HypC is a small bacterial protein that assists in the assembly of nickel–iron hydrogenases. The site considered here combined its amino-terminal segment, a short loop, a largely nonpolar patch of strands and part of a helix.

Target sequence: MCLAIVGKVIKLNETHNTAIIDIHGVRREISVALLGQVNVGDYVLVHAGFAIEKIDLKEAEETVKMWEEQLNDASRG

The binder was a nanobody of 120 residues, with three recognition loops, CDR1 to CDR3.

Starting sequence: QVQLQESGGGLVQPGGSLRLSCAASGLTGRVLMSSWYRQAPGKERELVATTFSRNGITQYADSVKGRFTISRDNAKNTVSLQMNSLKPEDTAVYYCNLLVLRGLMMGEYWGQGTQVTVSS

A model of the two together, with the target as the first chain:
């Protein structure tokens, strides 16, 4: 199992069923076709180029914190 | 230790039906996505059907739309594929695939496969 990738929905492209997702400060265009309803400001899990689940703010913040800890550890190691 | 076991494969005549089932054991966490894949000899594995546990949205390969139905029984932690109007082109090993979230960790699990043979 790997740490889940979390992103924040910044902008929707309803014509293509995609969104601009902010993942740790990097913006990617990700398909939201599998979620049905997505709003700007939502936090989502991203897998294989798709947003696959919406998550609440607490889960999003905890996941981002764990990602930051992993990145810091790698920089120092 | 997550284990997936497919069942329901076999030999069937064209136009017949089979129902595949995938039972999961050792799961800890929440299943986000359940899928069926298939692989015919000499071909790459291809996605057949997917369902999302949260909202029930389904997707199907074009070659099976209208003939196959994926469904999930959350109480039994099983996913099924009803296959109707079977064609020789459906002959393949069928694999169950689950995407599971436990806390902040995500895992993808595969079954060992079940053979489906459609022959005249």
């Amino acid at each position: 199992m790997c740490l889940a990738i979390v992103g924040k929905v910044i902008k929707l492209n309803e014509t293509h069923n995609t969104a601009i997702i902010d993942i740790h400060g990097v913006r990617r265009e990700i398909s939201v076709a599998l979620l049905g309803q997505v709003n700007v400001g939502d936090y989502v899990l991203v897998h294989a180029g798709f947003a696959i689940e919406k998550i609440d703010l607490k889960e999003a913040e905890e996941t981002v914190k764990m990602w930051e800890e992993q990145l810091n550890d790698a920089s120092r190691g | 230790q997550v284990q997936l076991q497919e069942s329901g494969g076999g030999l069937v005549q064209p136009g017949g039906s089979l129902r595949l089932s995938c039972a999961a054991s050792g799961l800890t966490g929440r299943v986000l996505m359940s899928s069926w894949y298939r692989q015919a000899p000499g071909k790459e594995r291809e996605l057949v059907a997917t369902t999302f546990s949260r909202n029930g949205i389904t997707q199907y390969a074009d070659s099976v739309k209208g003939r196959f139905t994926i469904s999930r029984d959350n109480a039994k932690n099983t996913v099924s594929l009803q296959m109707n109007s079977l064609k020789p082109e459906d002959t393949a090993v069928y694999y169950c695939n689950l995407l599971v979230l436990r806390g902040l960790m995500m895992g993808e699990y595969w079954g060992q496969g079940t053979q489906v043979t459609v022959s005249s």

On the target, the site comprised M1 to A4 at the terminus, A33 to G36 in the loop, L45, H47, F50, I52 and E53 in the strands, and E59, E62, T63 and M66 in the helix. Numbering is sequential along each chain and follows no antibody convention.

All structures and effects described here are plausible but unverified predictions of a structural model. Each variant was made from the incumbent, the best design up to that point, and compared with it.

## Variant 1: L99→F

For this binder, L99→F in CDR3 was predicted to hinder binding. A branched aliphatic side chain gave way to a larger aromatic ring. Neither the starting design nor the variant could be placed reliably on the target, so the comparison was tentative and had no explanation in contacts.

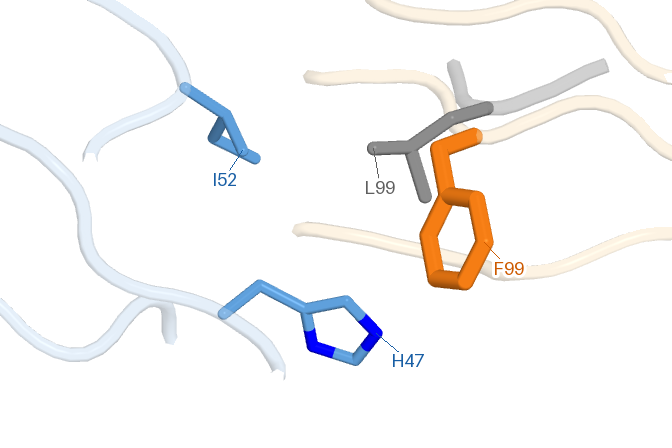
L99→F near target H47 and I52, with the old side chain gray, the new one orange and target residues blue. The close-ups each come from a single predicted structure, whose polar contacts are dashed; the discussion ignores those that don't recur across predictions.

## Variant 2: I57→L

The I57→L variant of the binder kept roughly the same predicted affinity. This CDR2 substitution moved a branch point while preserving size and nonpolar character. The binding mode remained uncertain, and the starting design stayed the incumbent.

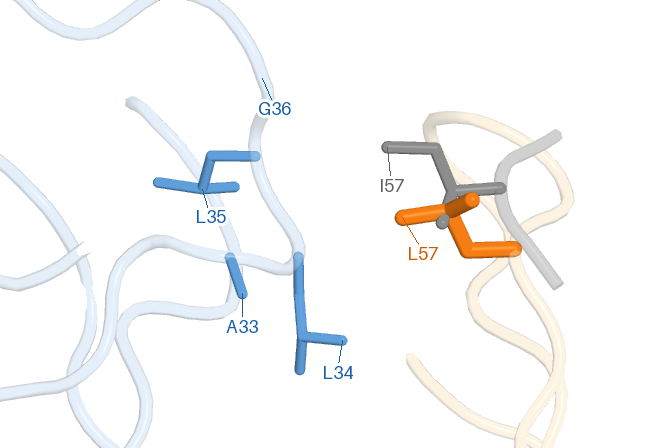
I57→L with target residues A33 to G36.

## Variant 3: L101→S

L101→S yielded a binder expected to grip the target about as firmly as the incumbent. Exchanging a CDR3 leucine for a small polar residue can be costly at a buried position, but with neither complex well defined, little could be inferred about burial. The substitution was not kept.

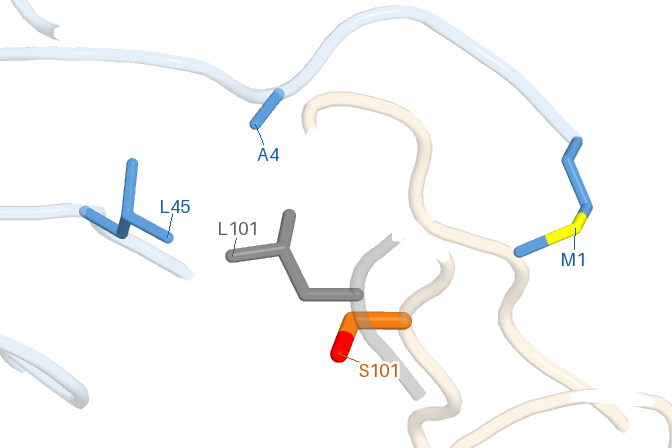
L101→S with target M1, A4 and L45.

## Variant 4: L32→Y and Q59→V

When the binder took on L32→Y and Q59→V, its modelled engagement with the target was impaired. The first put a bulky ring in CDR1, and the second removed an amide from CDR2. No dependable arrangement emerged, and neither substitution could be singled out.

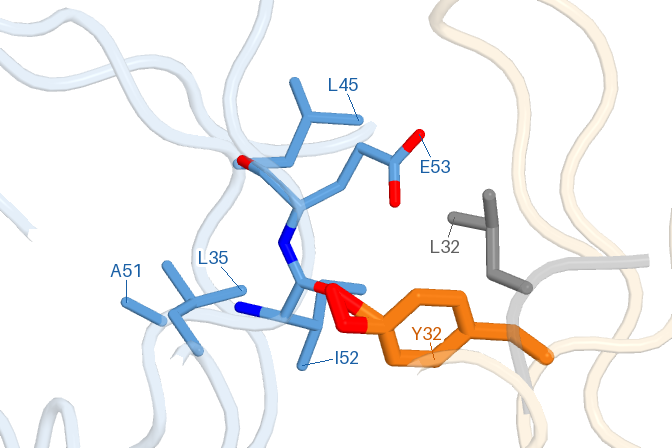
L32→Y with target L35, L45, A51, I52 and E53.

## Variant 5: I57→Y

In the I57→Y variant, the predicted interaction with the target was essentially preserved. Like leucine before it, tyrosine at this CDR2 position left the docking unresolved despite its greater size. The incumbent retained isoleucine.

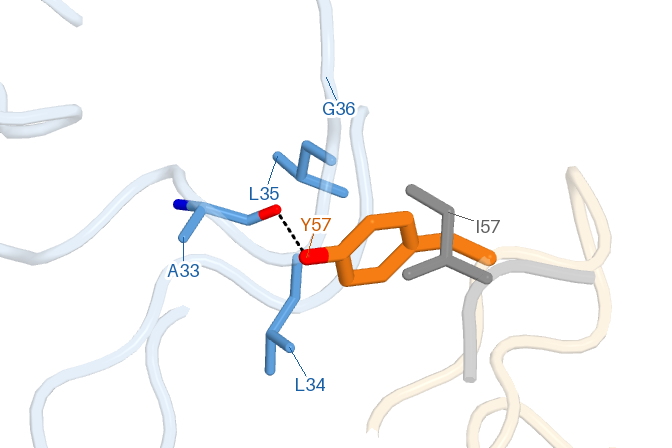
I57→Y with target residues A33 to G36.

## Variant 6: L101→V and G107→D

Together, L101→V and G107→D were computed to hinder binding. Both lay in CDR3, and no trustworthy contacts were available. Since position 101 had tolerated serine, the added charge or lost flexibility at 107 was a plausible cause, although it was not tested alone.

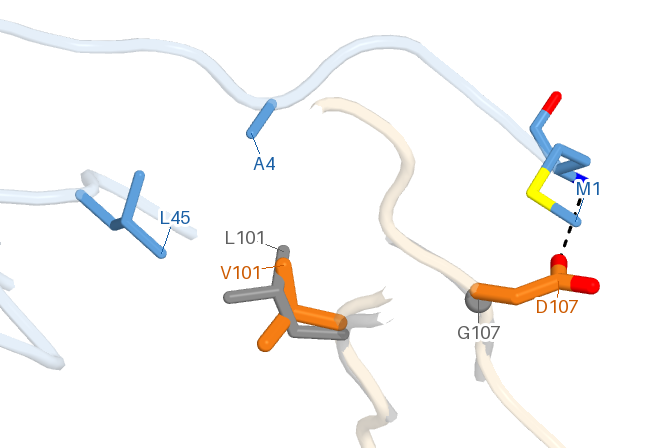
L101→V and G107→D with target M1, A4 and L45.

## Variant 7: L99→Q and L104→K

The variant carrying L99→Q and L104→K lost predicted affinity. Two CDR3 leucines became polar, one of them charged. The loop may have needed that nonpolar surface, but the complex was too uncertain to show it.

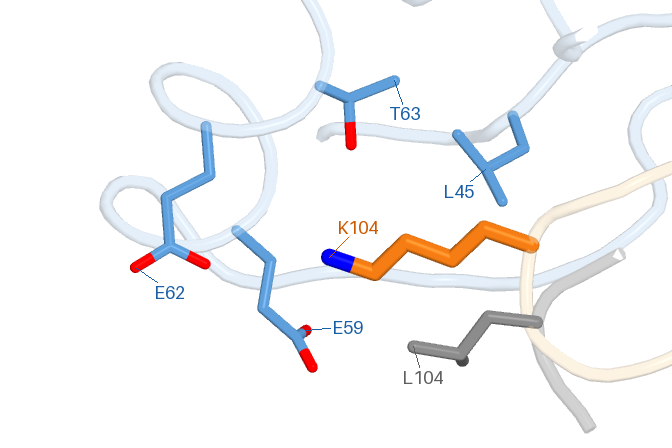
L104→K with target L45, E59, E62 and T63, the old binder laid onto the new pose.

## Variant 8: R30→N and M105→I

R30→N and M105→I yielded a binder expected to hold the target less firmly. CDR1 lost a positive charge, and a flexible CDR3 side chain became branched near the backbone. With the placement still unsettled, the cause remained open and the starting design stood.

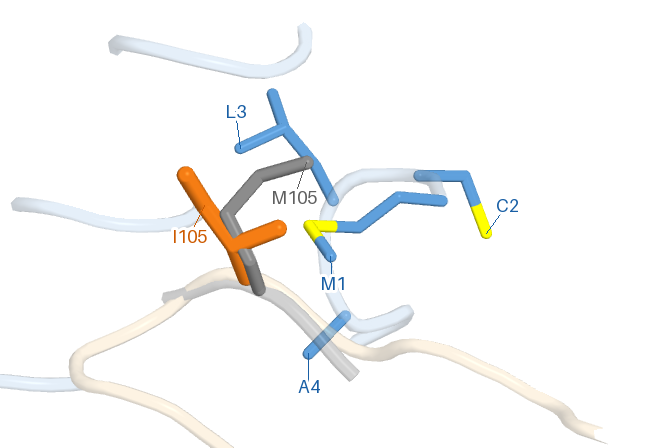
M105→I with target residues M1 to A4.

## Variant 9: L32→V

With L32→V in CDR1, the binder's predicted engagement was enhanced, and this variant became the incumbent. A credible complex now appeared, in which binder V32 rested against target I52 and E53.

Valine is shorter than leucine but still nonpolar. It probably fitted against these strand residues where a longer side chain did not, a reading consistent with the earlier loss in the variant containing Y32.

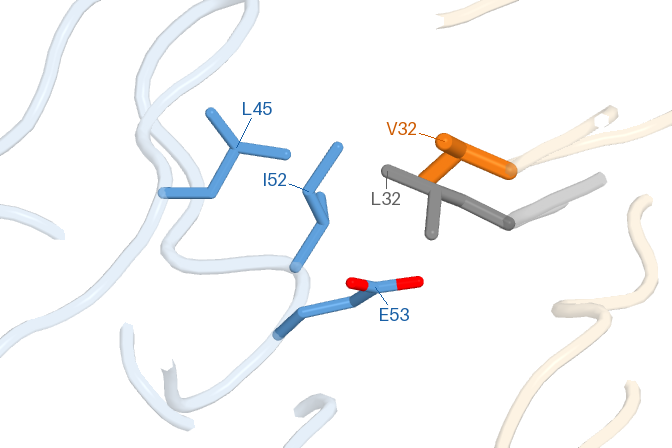
L32→V with target L45, I52 and E53.

## Variant 10: L104→M and Y109→V

In the variant with L104→M and Y109→V, both in CDR3, the modelled interaction was preserved, and the incumbent was unchanged. Binder L104 had formed a main-chain hydrogen bond with target A4 and lain against T63 and M66 of the helix. Methionine kept the bond and M66, but exchanged T63 for target L3 and Q70.

Binder Y109 had only grazed target M1, and valine made no lasting contact. Binder R54 also gained a salt bridge to target E59, yet these rearrangements brought no net advantage.

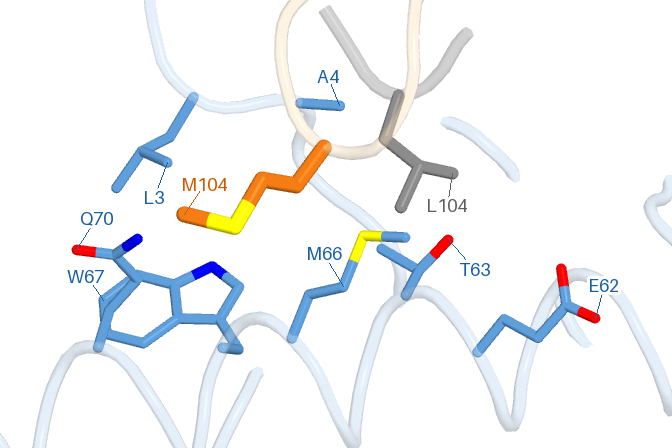
L104→M with target L3, A4, T63, M66 and Q70 among the residues drawn.

## Variant 11: T50→I

For this binder, T50→I in CDR2 was predicted to be binding-neutral and was not kept. Threonine had made no steady contact, and isoleucine merely brushed target L34. The added nonpolar surface apparently lay too far from the target to matter.

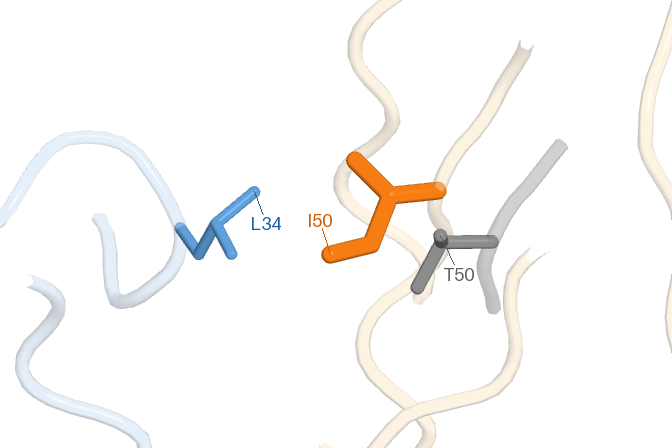
T50→I with target L34.

## Variant 12: R54→N and M105→V

The variant with R54→N and M105→V lost predicted affinity, and its position on the target became uncertain. In the incumbent, R54 of CDR2 had lain against target E53 and hydrogen-bonded to the backbone of target K54, while M105 of CDR3 had covered target M1, C2 and L3. Both replacements were shorter, so lost reach at either position could have been responsible.

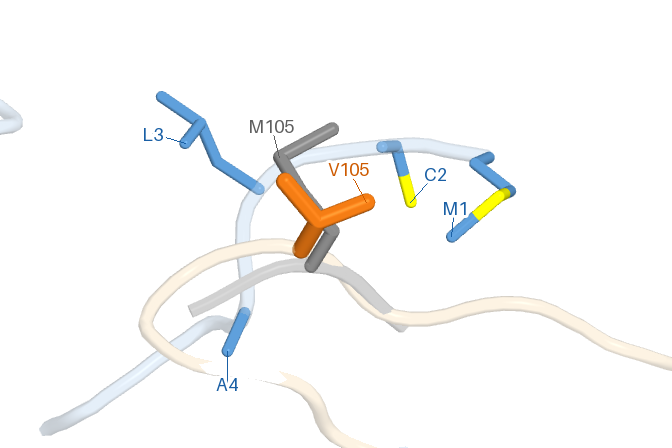
M105→V with target residues M1 to A4.

## Variant 13: L104→V

L104→V yielded a binder expected to grip about as firmly as the incumbent, which stayed in place. Valine retained the main-chain bond to target A4 and the contact with M66, giving up T63. Together with the methionine variant, this suggested that the CDR3 position accepted nonpolar side chains of several sizes, perhaps because its hydrogen bond required only the backbone.

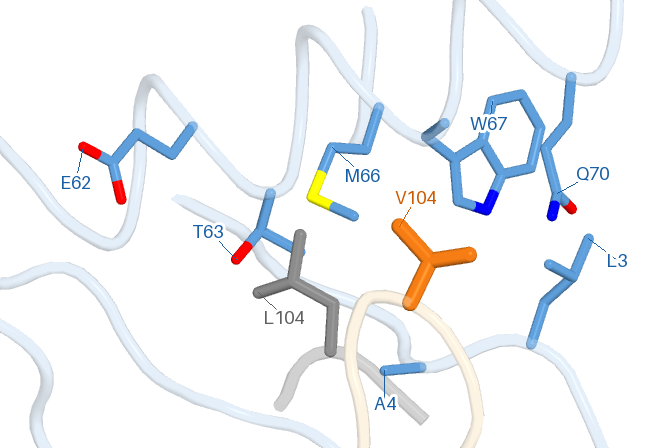
L104→V with target A4, T63 and M66 among the residues drawn.

## Variant 14: Q59→P and L99→S

When the binder took on Q59→P and L99→S, its computed engagement was impaired and no clear binding mode survived. Q59 of CDR2 had rested on target L34, and L99 of CDR3 on target H47. Proline restricts the backbone, while serine offers little surface to a histidine ring. Every variant replacing L99 had fared worse, hinting at a preference for leucine, though only phenylalanine was tested alone.

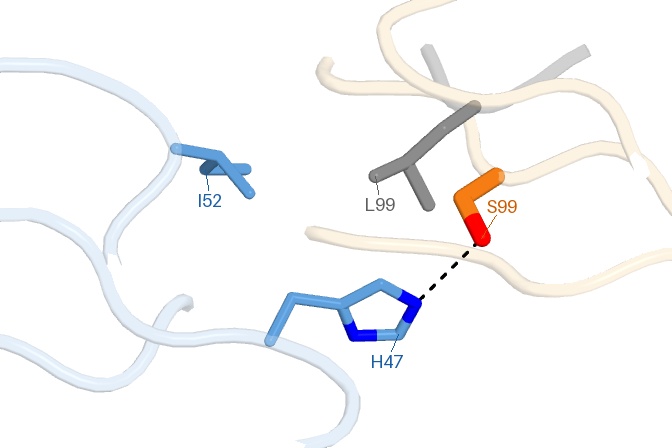
L99→S with target H47 and I52.

## Variant 15: R30→L and R54→M

In the variant with R30→L and R54→M, the predicted interaction was greatly weakened, and the complex lost definition. R30 of CDR1 had formed a salt bridge with target E53, and R54 of CDR2 had contacted the same glutamate and the backbone of target K54. Neither nonpolar replacement could pair with a carboxylate or donate a side-chain hydrogen bond. Positive charge beside E53 therefore seemed important, although the arginines' separate shares were unknown.

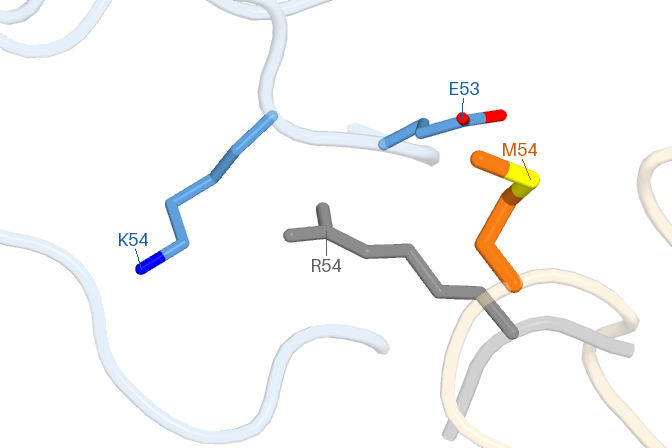
R54→M with target E53 and K54.

## Variant 16: V32→L and N55→T

Combined, V32→L and N55→T were predicted to hinder binding, and the docking again became unreliable. Binder V32 had sat against target I52 and E53, whereas N55 of CDR2 had scarcely reached target L34. Restoring leucine undid the earlier gain in CDR1 and could alone have explained the loss, so the result said little about threonine.

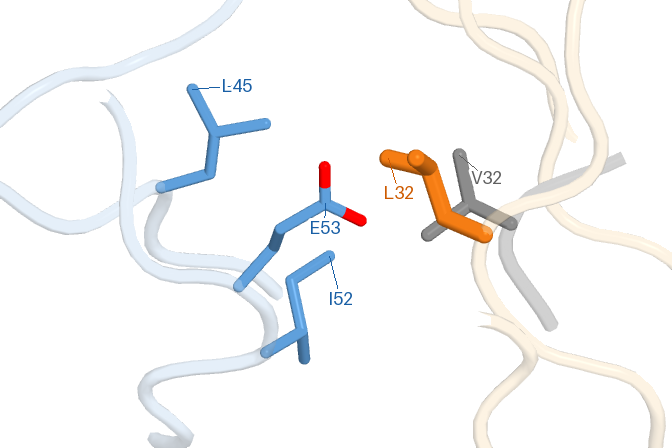
V32→L with target L45, I52 and E53.

## Variant 17: F52→D and M106→T

The variant with F52→D and M106→T gained predicted affinity and became the incumbent. In CDR2, F52 had pressed against target L34 and I52, whereas aspartate only skimmed these and L35. In CDR3, threonine retained the main-chain bond to target C2 and the contact with A4, but lost target L45.

Those local losses did not explain a gain. However, binder M33 now met target F50 and I52, and framework residue L47 also reached target F50. Smaller side chains may have let the binder settle onto the strands, though neither substitution was isolated.

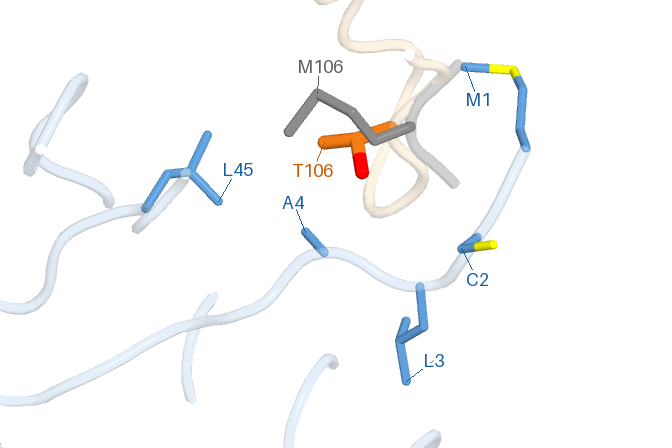
M106→T with target residues M1 to A4 and L45.

## Variant 18: T50→I and N55→T

T50→I and N55→T, both in CDR2, yielded a binder expected to grip the target far more firmly, and it became the incumbent. Binder T50 had by now come to touch target L34 and F50, and isoleucine kept both contacts with a wholly nonpolar side chain. T55 preserved the hydrogen bond that N55 now made to the backbone of target L34 and added packing against L35.

Elsewhere, binder V32 regained target I52, while binder M33 and Q59 left target F50 and binder R54 lost its packing on target E53. Better nonpolar contact around target L34, L35 and F50 probably outweighed these losses. Isoleucine had earlier been neutral on another background, so the gain could have come from threonine, the altered seating or their combination.

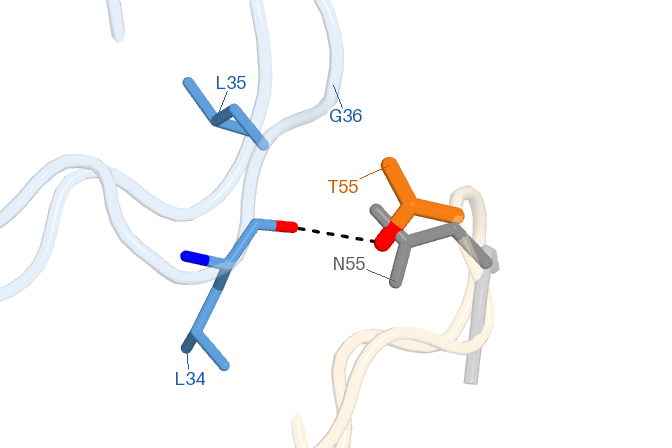
N55→T with target L34, L35 and G36.

## Variant 19: M33→A and I57→Y

With M33→A and I57→Y, the binder's modelled engagement was preserved, and neither was adopted. Alanine in CDR1 kept the contact of M33 with target I52 but lost H47. Tyrosine in CDR2 lay on target L34 and L35, as isoleucine had, and binder Q59 recovered target F50. The changes were either individually small or offset one another.

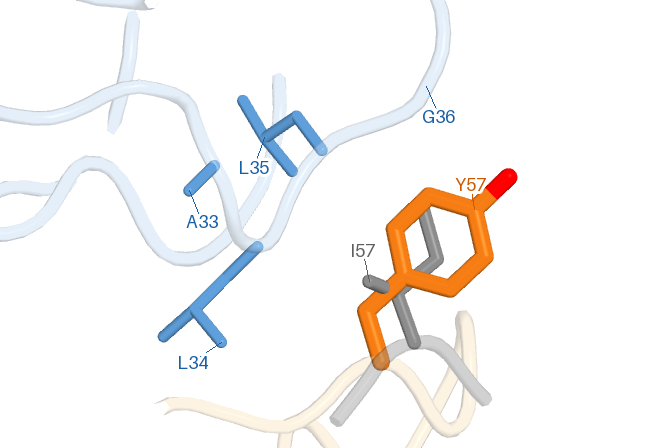
I57→Y with target residues A33 to G36.

## What the predictions favored

The best design was variant 18, carrying L32→V, T50→I, F52→D, N55→T and M106→T. It was predicted to bind far better than the start, with moderate confidence in its interface.

Final sequence: QVQLQESGGGLVQPGGSLRLSCAASGLTGRVVMSSWYRQAPGKERELVAITDSRTGITQYADSVKGRFTISRDNAKNTVSLQMNSLKPEDTAVYYCNLLVLRGLMTGEYWGQGTQVTVSS

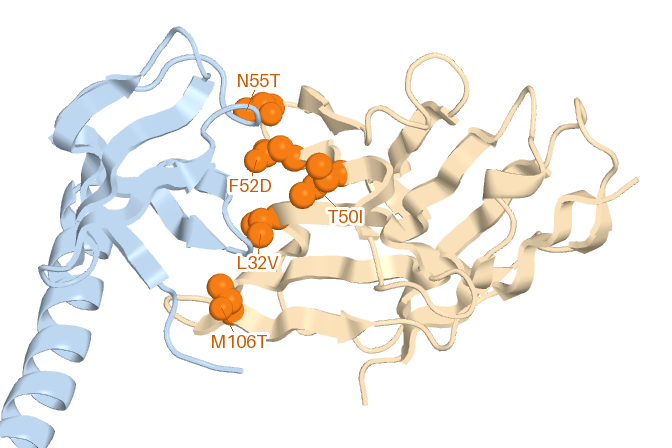
The final complex, with the target pale blue, the binder pale orange and side chains differing from the start as orange spheres.

The predictions favored a mainly nonpolar surface over the target's loop and strands. Binder I50, T55, I57 and Q59 gathered around target L34, with L47 and I50 on target F50, V32 and M33 on target I52, and L99 on target H47, to which binder E108 also hydrogen-bonded. Position 32 preferred compact valine, and position 55 suited a small residue able both to pack and to hydrogen-bond. Position 52 did not require a ring, while 57 accepted one.

Two polar features completed the modelled interface. Binder R30 and R54 formed salt bridges with target E53, and the main chain of binder L104 and T106 paired with target A4 and C2. Between these two CDR3 residues, M105 covered target M1 to L3, while position 104 faced the helix and tolerated several nonpolar side chains.

The predictions argued against larger residues at binder position 32, replacing L99 and, most strongly, removing both arginines. Branched replacements for M105, proline at 59 and aspartate at 107 also appeared only in losing variants, but always alongside another substitution, which made those warnings less certain.